# Side-chain edits in a nanobody designed against RPABC2

The target was subunit RPABC2 of DNA-directed RNA polymerases I, II, and III.

Target sequence: GEDDDDGGNDVDFGDCNDDEKDLFQVLTPLKEQQPNKERITTPFLTKYERARVLGTRALQISMCAPVMVQLEGQTDPLLIAFKELKAGKIPMIVRRHLPDGTFEDWGIDELIVTE

Starting nanobody, numbered sequentially along the chain: QVQLVETGGGLVQPGGSLRLSCTASGFTLSDYITNWVRQAPGKGLEWLSGISGIGGIIYYADSVKGRFTISRDNAKNTLYLQMNSLQPDDTAVYFCARESDGESDSPNGYWGQGTQVTVSS

This is the structural model for those sequences.
Amino acid sequence: GEDDDDGGNDVDFGDCNDDEKDLFQVLTPLKEQQPNKERITTPFLTKYERARVLGTRALQISMCAPVMVQLEGQTDPLLIAFKELKAGKIPMIVRRHLPDGTFEDWGIDELIVTE
Amino acid sequence: QVQLVETGGGLVQPGGSLRLSCTASGFTLSDYITNWVRQAPGKGLEWLSGISGIGGIIYYADSVKGRFTISRDNAKNTLYLQMNSLQPDDTAVYFCARESDGESDSPNGYWGQGTQVTVSS
Repeated sequence: GEDDDDGGNDVDFGDCNDDEKDLFQVLTPLKEQQPNKERITTPFLTKYERARVLGTRALQISMCAPVMVQLEGQTDPLLIAFKELKAGKIPMIVRRHLPDGTFEDWGIDELIVTE
Repeated sequence: QVQLVETGGGLVQPGGSLRLSCTASGFTLSDYITNWVRQAPGKGLEWLSGISGIGGIIYYADSVKGRFTISRDNAKNTLYLQMNSLQPDDTAVYFCARESDGESDSPNGYWGQGTQVTVSS
């Protein structure tokens, strides 16, 4: 293919996107809150949280993030994420927002996985 | 539509016992994690106990372990909390709650209206 270099565009420099404009629309929070030290919610990983964690982790793995378990021939990112979840090795935190506007942070390794 | 209704609350003397019931409709209890949670006057929510859907795995908060027993009757689709050795500090509104499954209109799960338990001499 013929190279067209008239444009002076950013494509030739590896598509360096300055389209992080979504960051420019972040509203300034009124005050930074800390997670509640006393946690009052269920110690179980919920179905909704499980689905979000597995989906997010599978995407990370498909983008070559380091895997926290031995693969044993597995290549499907979702199956790998599931293996990590069962081993308690997913390096993620679940944030639970309470009705009073406060929140709790739970590491995946401290939640009870029943499925 | 998912609904949870708690019953069995009331006034009881210290040292007494009560059994709370939570009747579920619109879903099968054995498919979801369900929990008992309470709110004492002027205090926040406190998780007490939960039972998983599959396998019926049960956990208790340390504050109630040994005094409270969670159980489930799948034929009646009803969750129970047997409360023994009640003390004034157990005075609260008691809620039955089901985990969220990703429904957009219930991101914090489904909750009943609660039942009042008052422990007073």

All structures and changes in binding described here were computed predictions, not laboratory measurements.

1. Taken on its own, E103P was predicted to favor binding. In the binder's CDR3, glutamate had made no lasting contact, whereas proline rested against target Y48, and binder D105 gained a salt bridge to target R52. Proline offers a nonpolar ring to an aromatic neighbor and restricts the backbone, and either property may have helped. This variant became the running best.

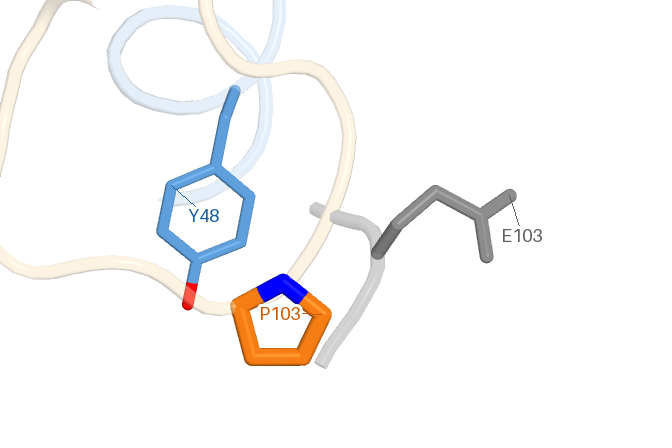
E103P beside target Y48, with the old side chain in gray, the new one in orange and the target in blue. Each close-up shows one of several predicted models, with close polar atoms joined by dashes; the description keeps to bonds found in a majority of the models.

2. What was modeled in this round was G50R with S52Y and S106A, and the set appeared to impair binding severely. In CDR2, G50 had grazed target F44 and S52 had lain against target F44 and T114, while S106 in CDR3 had hydrogen-bonded to the backbone of target H97. The variant could not be placed reliably. Crowding by two large CDR2 side chains was plausible, but could not be separated from the loss of the S106 hydroxyl.

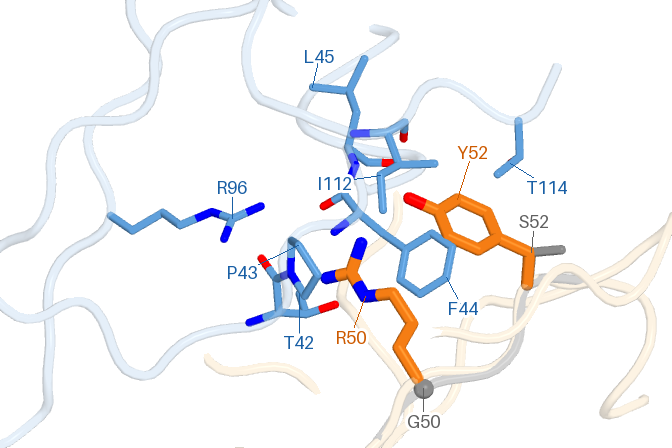
G50R and S52Y among target residues including F44, I112 and T114.

3. For binding to the target, E99R, G102I and P107I together were predicted to be highly detrimental. Binder E99 had contacted target T46 and K47 and hydrogen-bonded to the K47 backbone. Binder G102 had brushed target Y48, and P107 had sat against target T41, T42 and R96. No dependable pose emerged, although a positive charge beside a lysine and altered CDR3 flexibility were both possible causes.

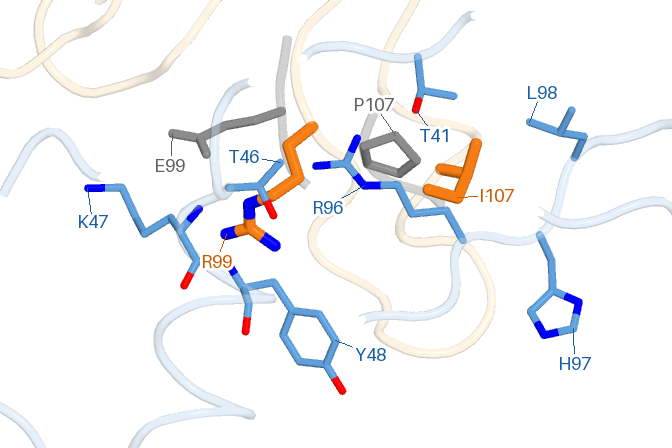
P107I and E99R with target residues including T41, T46, K47 and R96.

4. Taken together, D31G, G102M and N108Y were predicted to favor binding. Binder N108 had lacked a stable partner, but tyrosine lay against target T42 and hydrogen-bonded to its backbone. Binder position 31 kept its backbone hydrogen bond to target K47, position 102 still only skimmed target Y48, and the salt bridge from D105 to target R52 disappeared. The tyrosine offered the clearest explanation, though it was never tested alone. All three edits were carried forward.

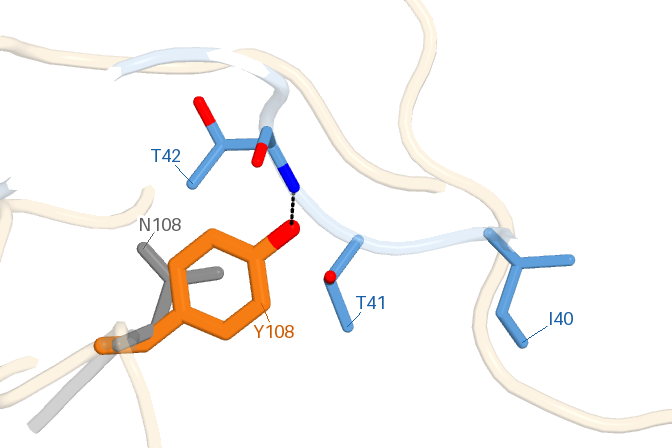
N108Y beside target I40, T41 and T42.

5. The edit modeled here was I33W, and it appeared to impair binding greatly. This CDR1 isoleucine had made a hydrophobic contact with target F44, and with tryptophan no reliable complex was obtained. Since both side chains are hydrophobic, the likely difficulty was fitting a broad, rigid indole into a space suited to isoleucine.

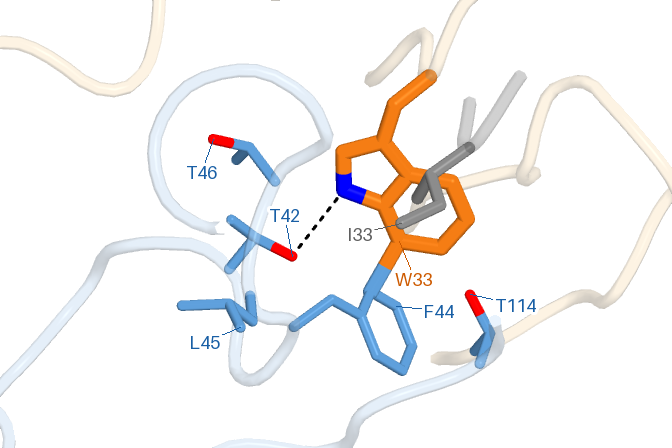
I33W with target F44 and surrounding residues T42, L45, T46 and T114.

6. For predicted binding, the combination of N35V, I51L and P103R was detrimental. Valine could not reproduce the hydrogen bond from binder N35 to target T42. Binder position 51 remained marginal to target F44, and R103 still leaned on target Y48. Framework W47 lost its backbone hydrogen bond with target I40 and its contact with target P43, while binder Y59 left target I112. New packing against target I40, F44 and P99 apparently did not compensate, but no single edit could be blamed.

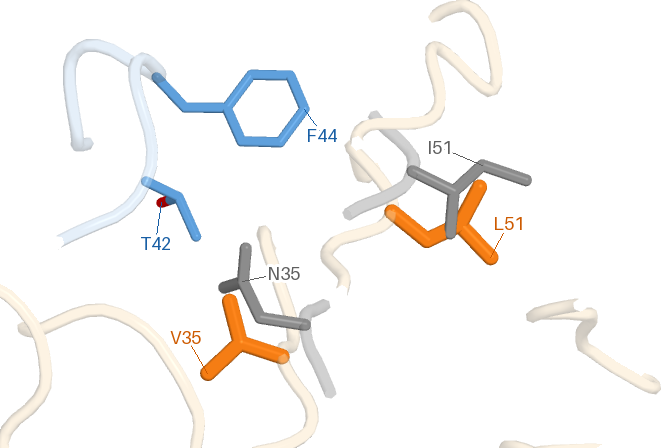
N35V and I51L with target T42 and F44.

7. Taken on its own, S52E was predicted to disfavor binding. Both serine and glutamate at this CDR2 position touched target T114, so the contacts did not explain the decline. A longer, charged side chain may have been harder to accommodate there than a small, neutral one.

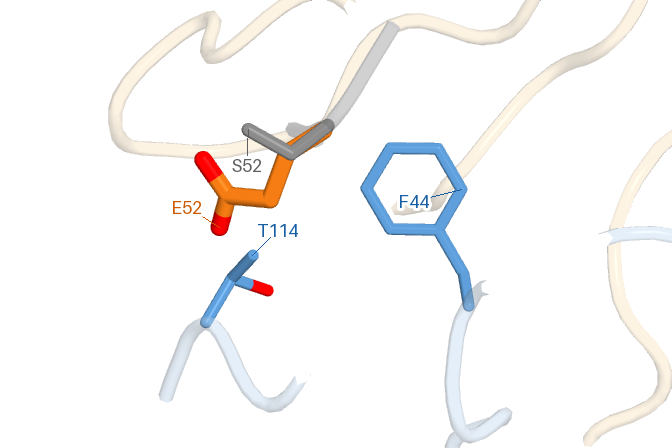
S52E beside target F44 and T114.

8. Y59M, S106Y and P107Q were modeled together and appeared to impair binding substantially. Binder M59 retained the contacts with target F44 and I112, and Y106 reached target L98 and P99, where serine had only grazed H97. However, binder Q107 kept target T41 while giving up T42 and R96, and D105 lost both its packing and its backbone pairing with target H97. This suggested that the edits had shifted CDR3 away from the target's strand, perhaps because proline no longer constrained the loop.

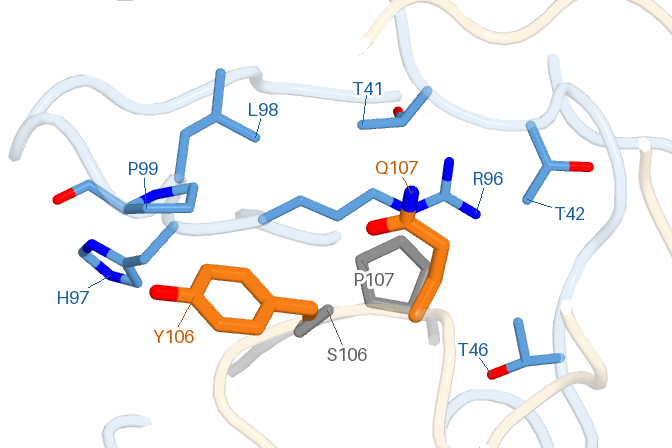
P107Q and S106Y with target residues including T41, T42 and R96 to P99.

9. For binding to the target, Y59A, E99A and D101L were jointly predicted to be very detrimental. The alanines removed the ring that had covered target F44 and I112 and the carboxylate that had bonded to the backbone of target K47. Leucine replaced another acidic neighbor of that lysine. With no trustworthy pose for the variant, these losses could not be weighed separately.

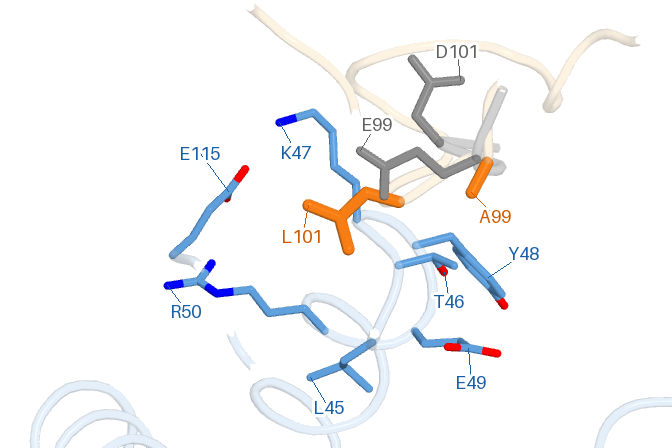
D101L and E99A with target residues including T46, K47 and Y48.

10. In isolation, E99Q was predicted to disfavor binding strongly. Glutamine still lay against target T46 and K47, but the hydrogen bond to the K47 backbone was gone. Because the two side chains are nearly the same size, the result pointed to the carboxylate itself, which is a stronger hydrogen-bond acceptor than an amide and also complements the charge of a nearby lysine.

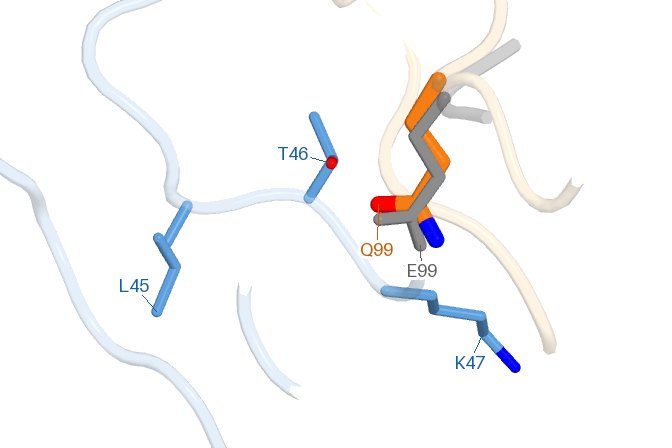
E99Q beside target L45, T46 and K47.

11. What was modeled next was Y32K, and it appeared to impair binding severely. The CDR1 tyrosine had rested against target K47, whereas lysine brought a second positive charge close to it. The backbone hydrogen bonds from binder G31 to target K47 and from binder S100 to target Y48 were lost, as was the packing of E99 against K47. Repulsion probably unsettled this whole patch, outweighing a new contact between binder Y108 and target T41.

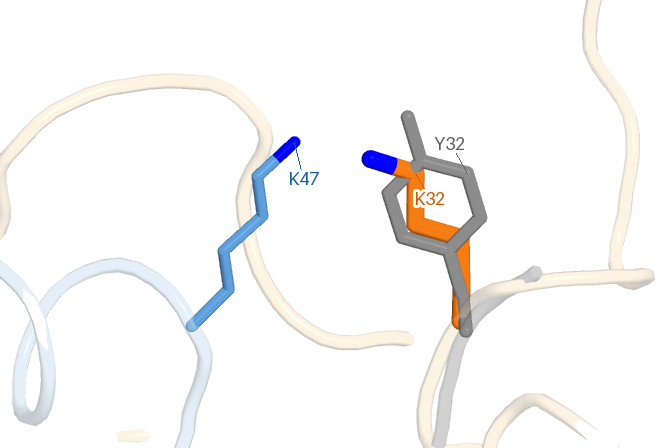
Y32K beside target K47.

12. For predicted binding, the set Y32D, I51D and S52D was strongly detrimental. Binder D32 exchanged the tyrosine's packing for a salt bridge with target K47, D51 remained at the edge of target F44, D52 still met target T114, and I57 gained contact with F44. These contacts did not account for the decline. Losing the aromatic ring or partly burying new charges in CDR2 may have cost more than the salt bridge returned.

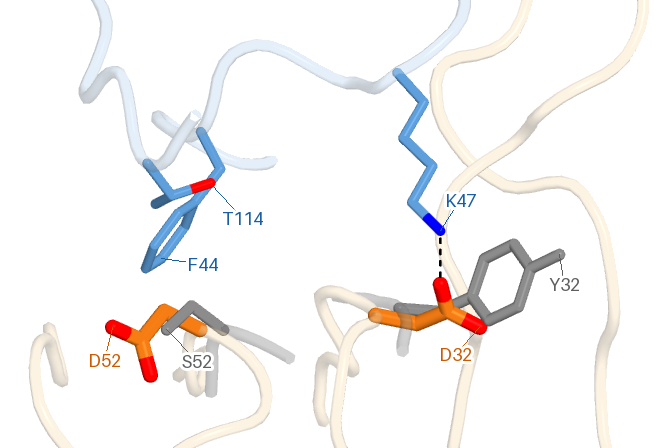
S52D and Y32D with target F44, K47 and T114.

13. Taken as a group, S52M, I57L and P107N were predicted to disfavor binding heavily. Binder S52 and I57 had both abutted target T114, and P107 had bridged target T41, T42 and R96. The variant's position on the target was uncertain. Added bulk in CDR2 and a less constrained CDR3 were each consistent with earlier rounds, but neither was isolated.

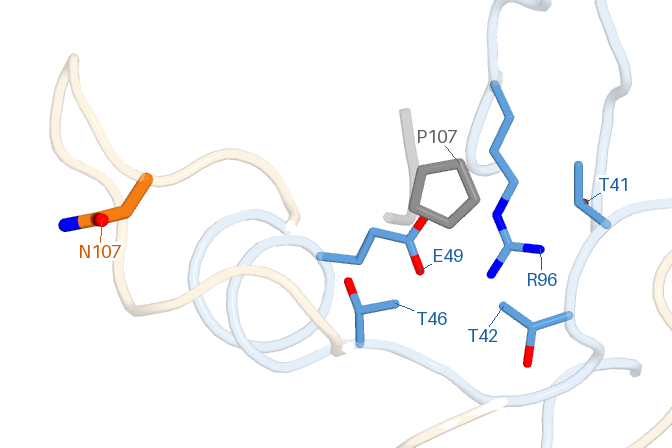
P107N with target residues including T41, T42 and R96.

14. The modeled variant carried I33Y, Y59L and S104Y, and these appeared to impair binding greatly. Binder I33 and Y59 had shared target F44, with Y59 also reaching target I112, while S104 had lightly touched target Y48. No convincing complex was produced. As with I33W, an aromatic ring at position 33 may have been too large, although the other edits could also have contributed.

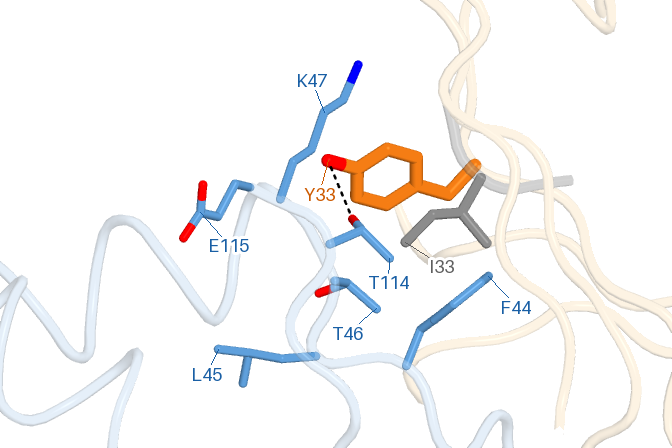
I33Y among target residues including F44, L45, T46 and T114.

15. For binding to the target, G31D, M102Y and S104T together were predicted to be beneficial. The restored binder D31 made the same backbone hydrogen bond to target K47 as glycine, and Y102 and T104, like their predecessors, scarcely met target Y48. The one gain was a hydrogen bond from binder D105 to target H97. The edited residues' own contacts therefore did not explain the improvement, which may have reflected a subtle adjustment of CDR3. This variant became the running best.

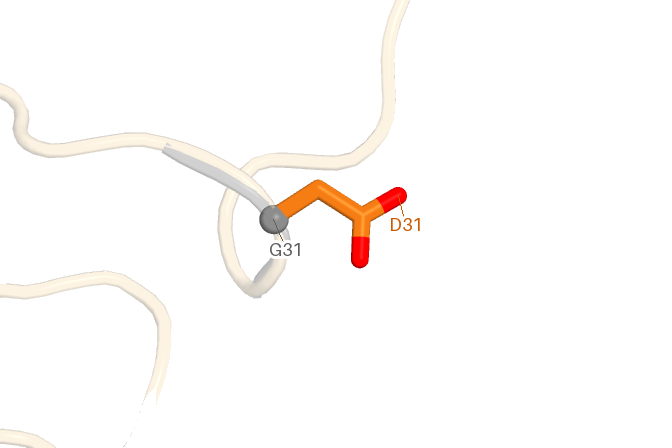
G31D, with no target residue near enough to be drawn.

16. Taken on its own, D105E appeared to be about neutral for predicted binding. Glutamate preserved the backbone pairing, the additional hydrogen bond and the packing with target H97. The site seemed to tolerate an extra methylene group, perhaps because part of the interaction ran through the main chain. The running best kept D105.

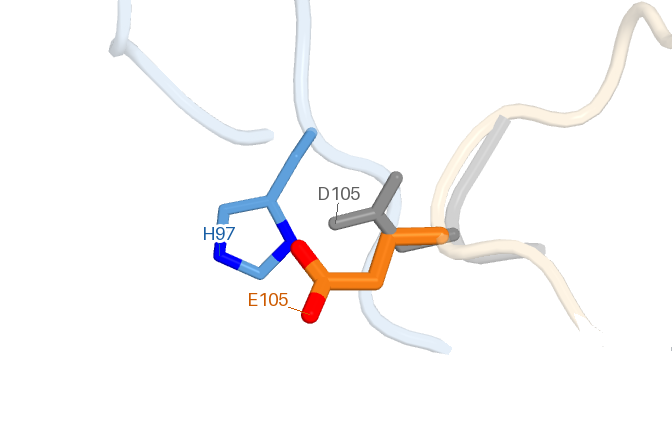
D105E beside target H97.

17. What was modeled in this case was D101W, and it appeared to impair binding sharply. Tryptophan contacted target K47, as aspartate had, but offered it no opposite charge. Binder S100 lost its backbone hydrogen bond with target Y48, suggesting that the bulky ring had displaced the loop. Binder E99 no longer lay close to the like-charged target E115, but any relief was evidently insufficient.

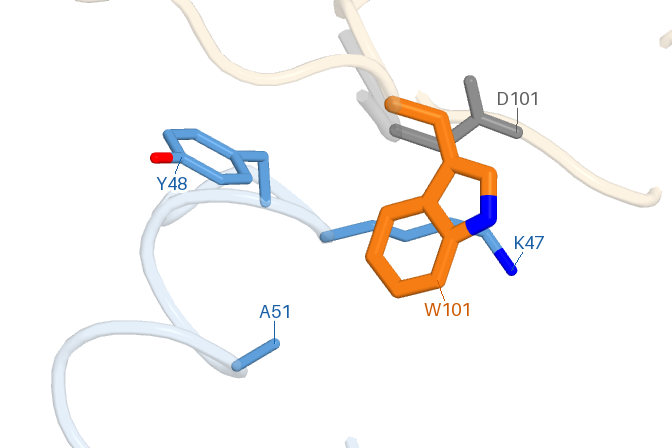
D101W with target K47, Y48 and A51.

18. For predicted binding, D31S, S52M and I54F in combination were highly detrimental. Binder S31 kept the backbone bond to target K47, and M52 touched target F44 as well as T114, but F54 lost the contact that isoleucine had made with target E115. Binder Y108 also reached target T41, and E99 was no longer near E115. A poorer fit of the enlarged CDR2 residues was a reasonable inference, though the contacts alone did not explain so large a decline.

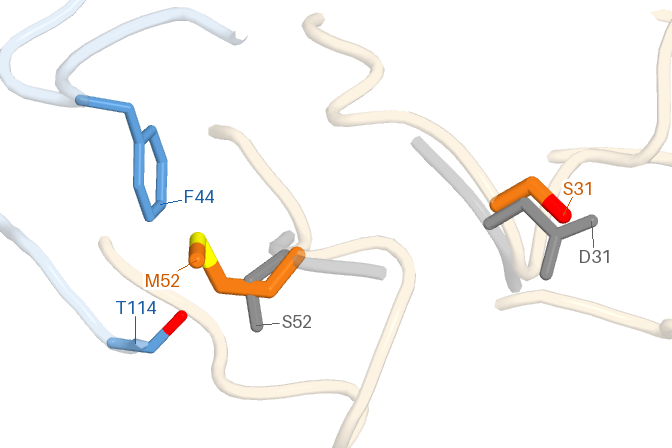
S52M and D31S, shown with target F44 and T114.

19. Taken together, I33P, G50E and S100R were predicted to disfavor binding strongly. Binder I33 had lain against target F44, G50 had just reached it, and S100 had paired with the backbone of target Y48. The variant had no reliable pose. Proline may have distorted CDR1, glutamate may have lacked room, or arginine may have been repelled by target K47.

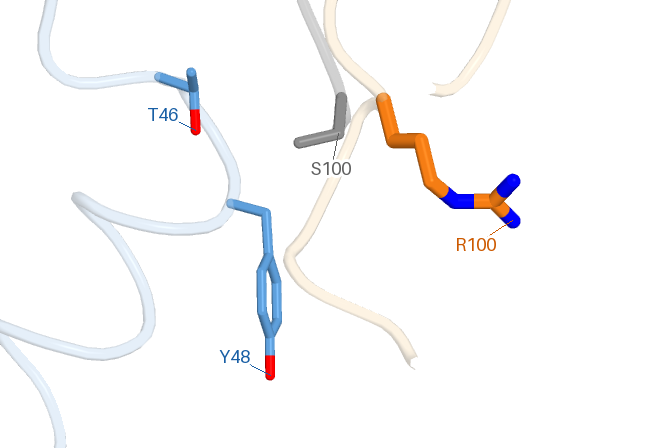
S100R beside target T46 and Y48.

The best design overall came from round 15. It differed from the start by G102Y, E103P, S104T and N108Y, was predicted to bind far better, and had a confidently modeled interface.

Final sequence: QVQLVETGGGLVQPGGSLRLSCTASGFTLSDYITNWVRQAPGKGLEWLSGISGIGGIIYYADSVKGRFTISRDNAKNTLYLQMNSLQPDDTAVYFCARESDYPTDSPYGYWGQGTQVTVSS

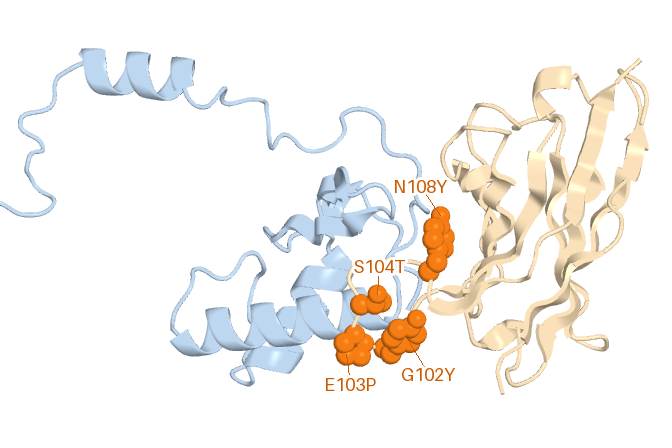
The final complex, with the target in pale blue, the binder in pale orange and side chains that differ from the start as orange spheres.

Around the target's helical residues K47 and Y48, the predictions favored acidic and aromatic partners supported by backbone hydrogen bonds from binder positions 31 and 100. Single edits supported glutamate over glutamine at binder position 99, tyrosine over lysine at 32, aspartate over tryptophan at 101 and proline over glutamate at 103.

Along the target loop from I40 to F44, the favored binder offered an aliphatic I33, a hydrogen-bonding N35 and aromatic W47, Y59 and Y108. Binder P107 linked that loop to target R96, either acidic residue at 105 suited target H97, and a small S52 joined I54 and I57 against target T114 and E115. Of these binder positions, only 33, 52 and 105 were tested alone, so the other preferences were less certain.

The predictions argued against positive charge beside target K47, aromatic bulk at binder position 33, larger or charged residues at 52, and edits that disturbed backbone pairing with target I40, Y48 or H97.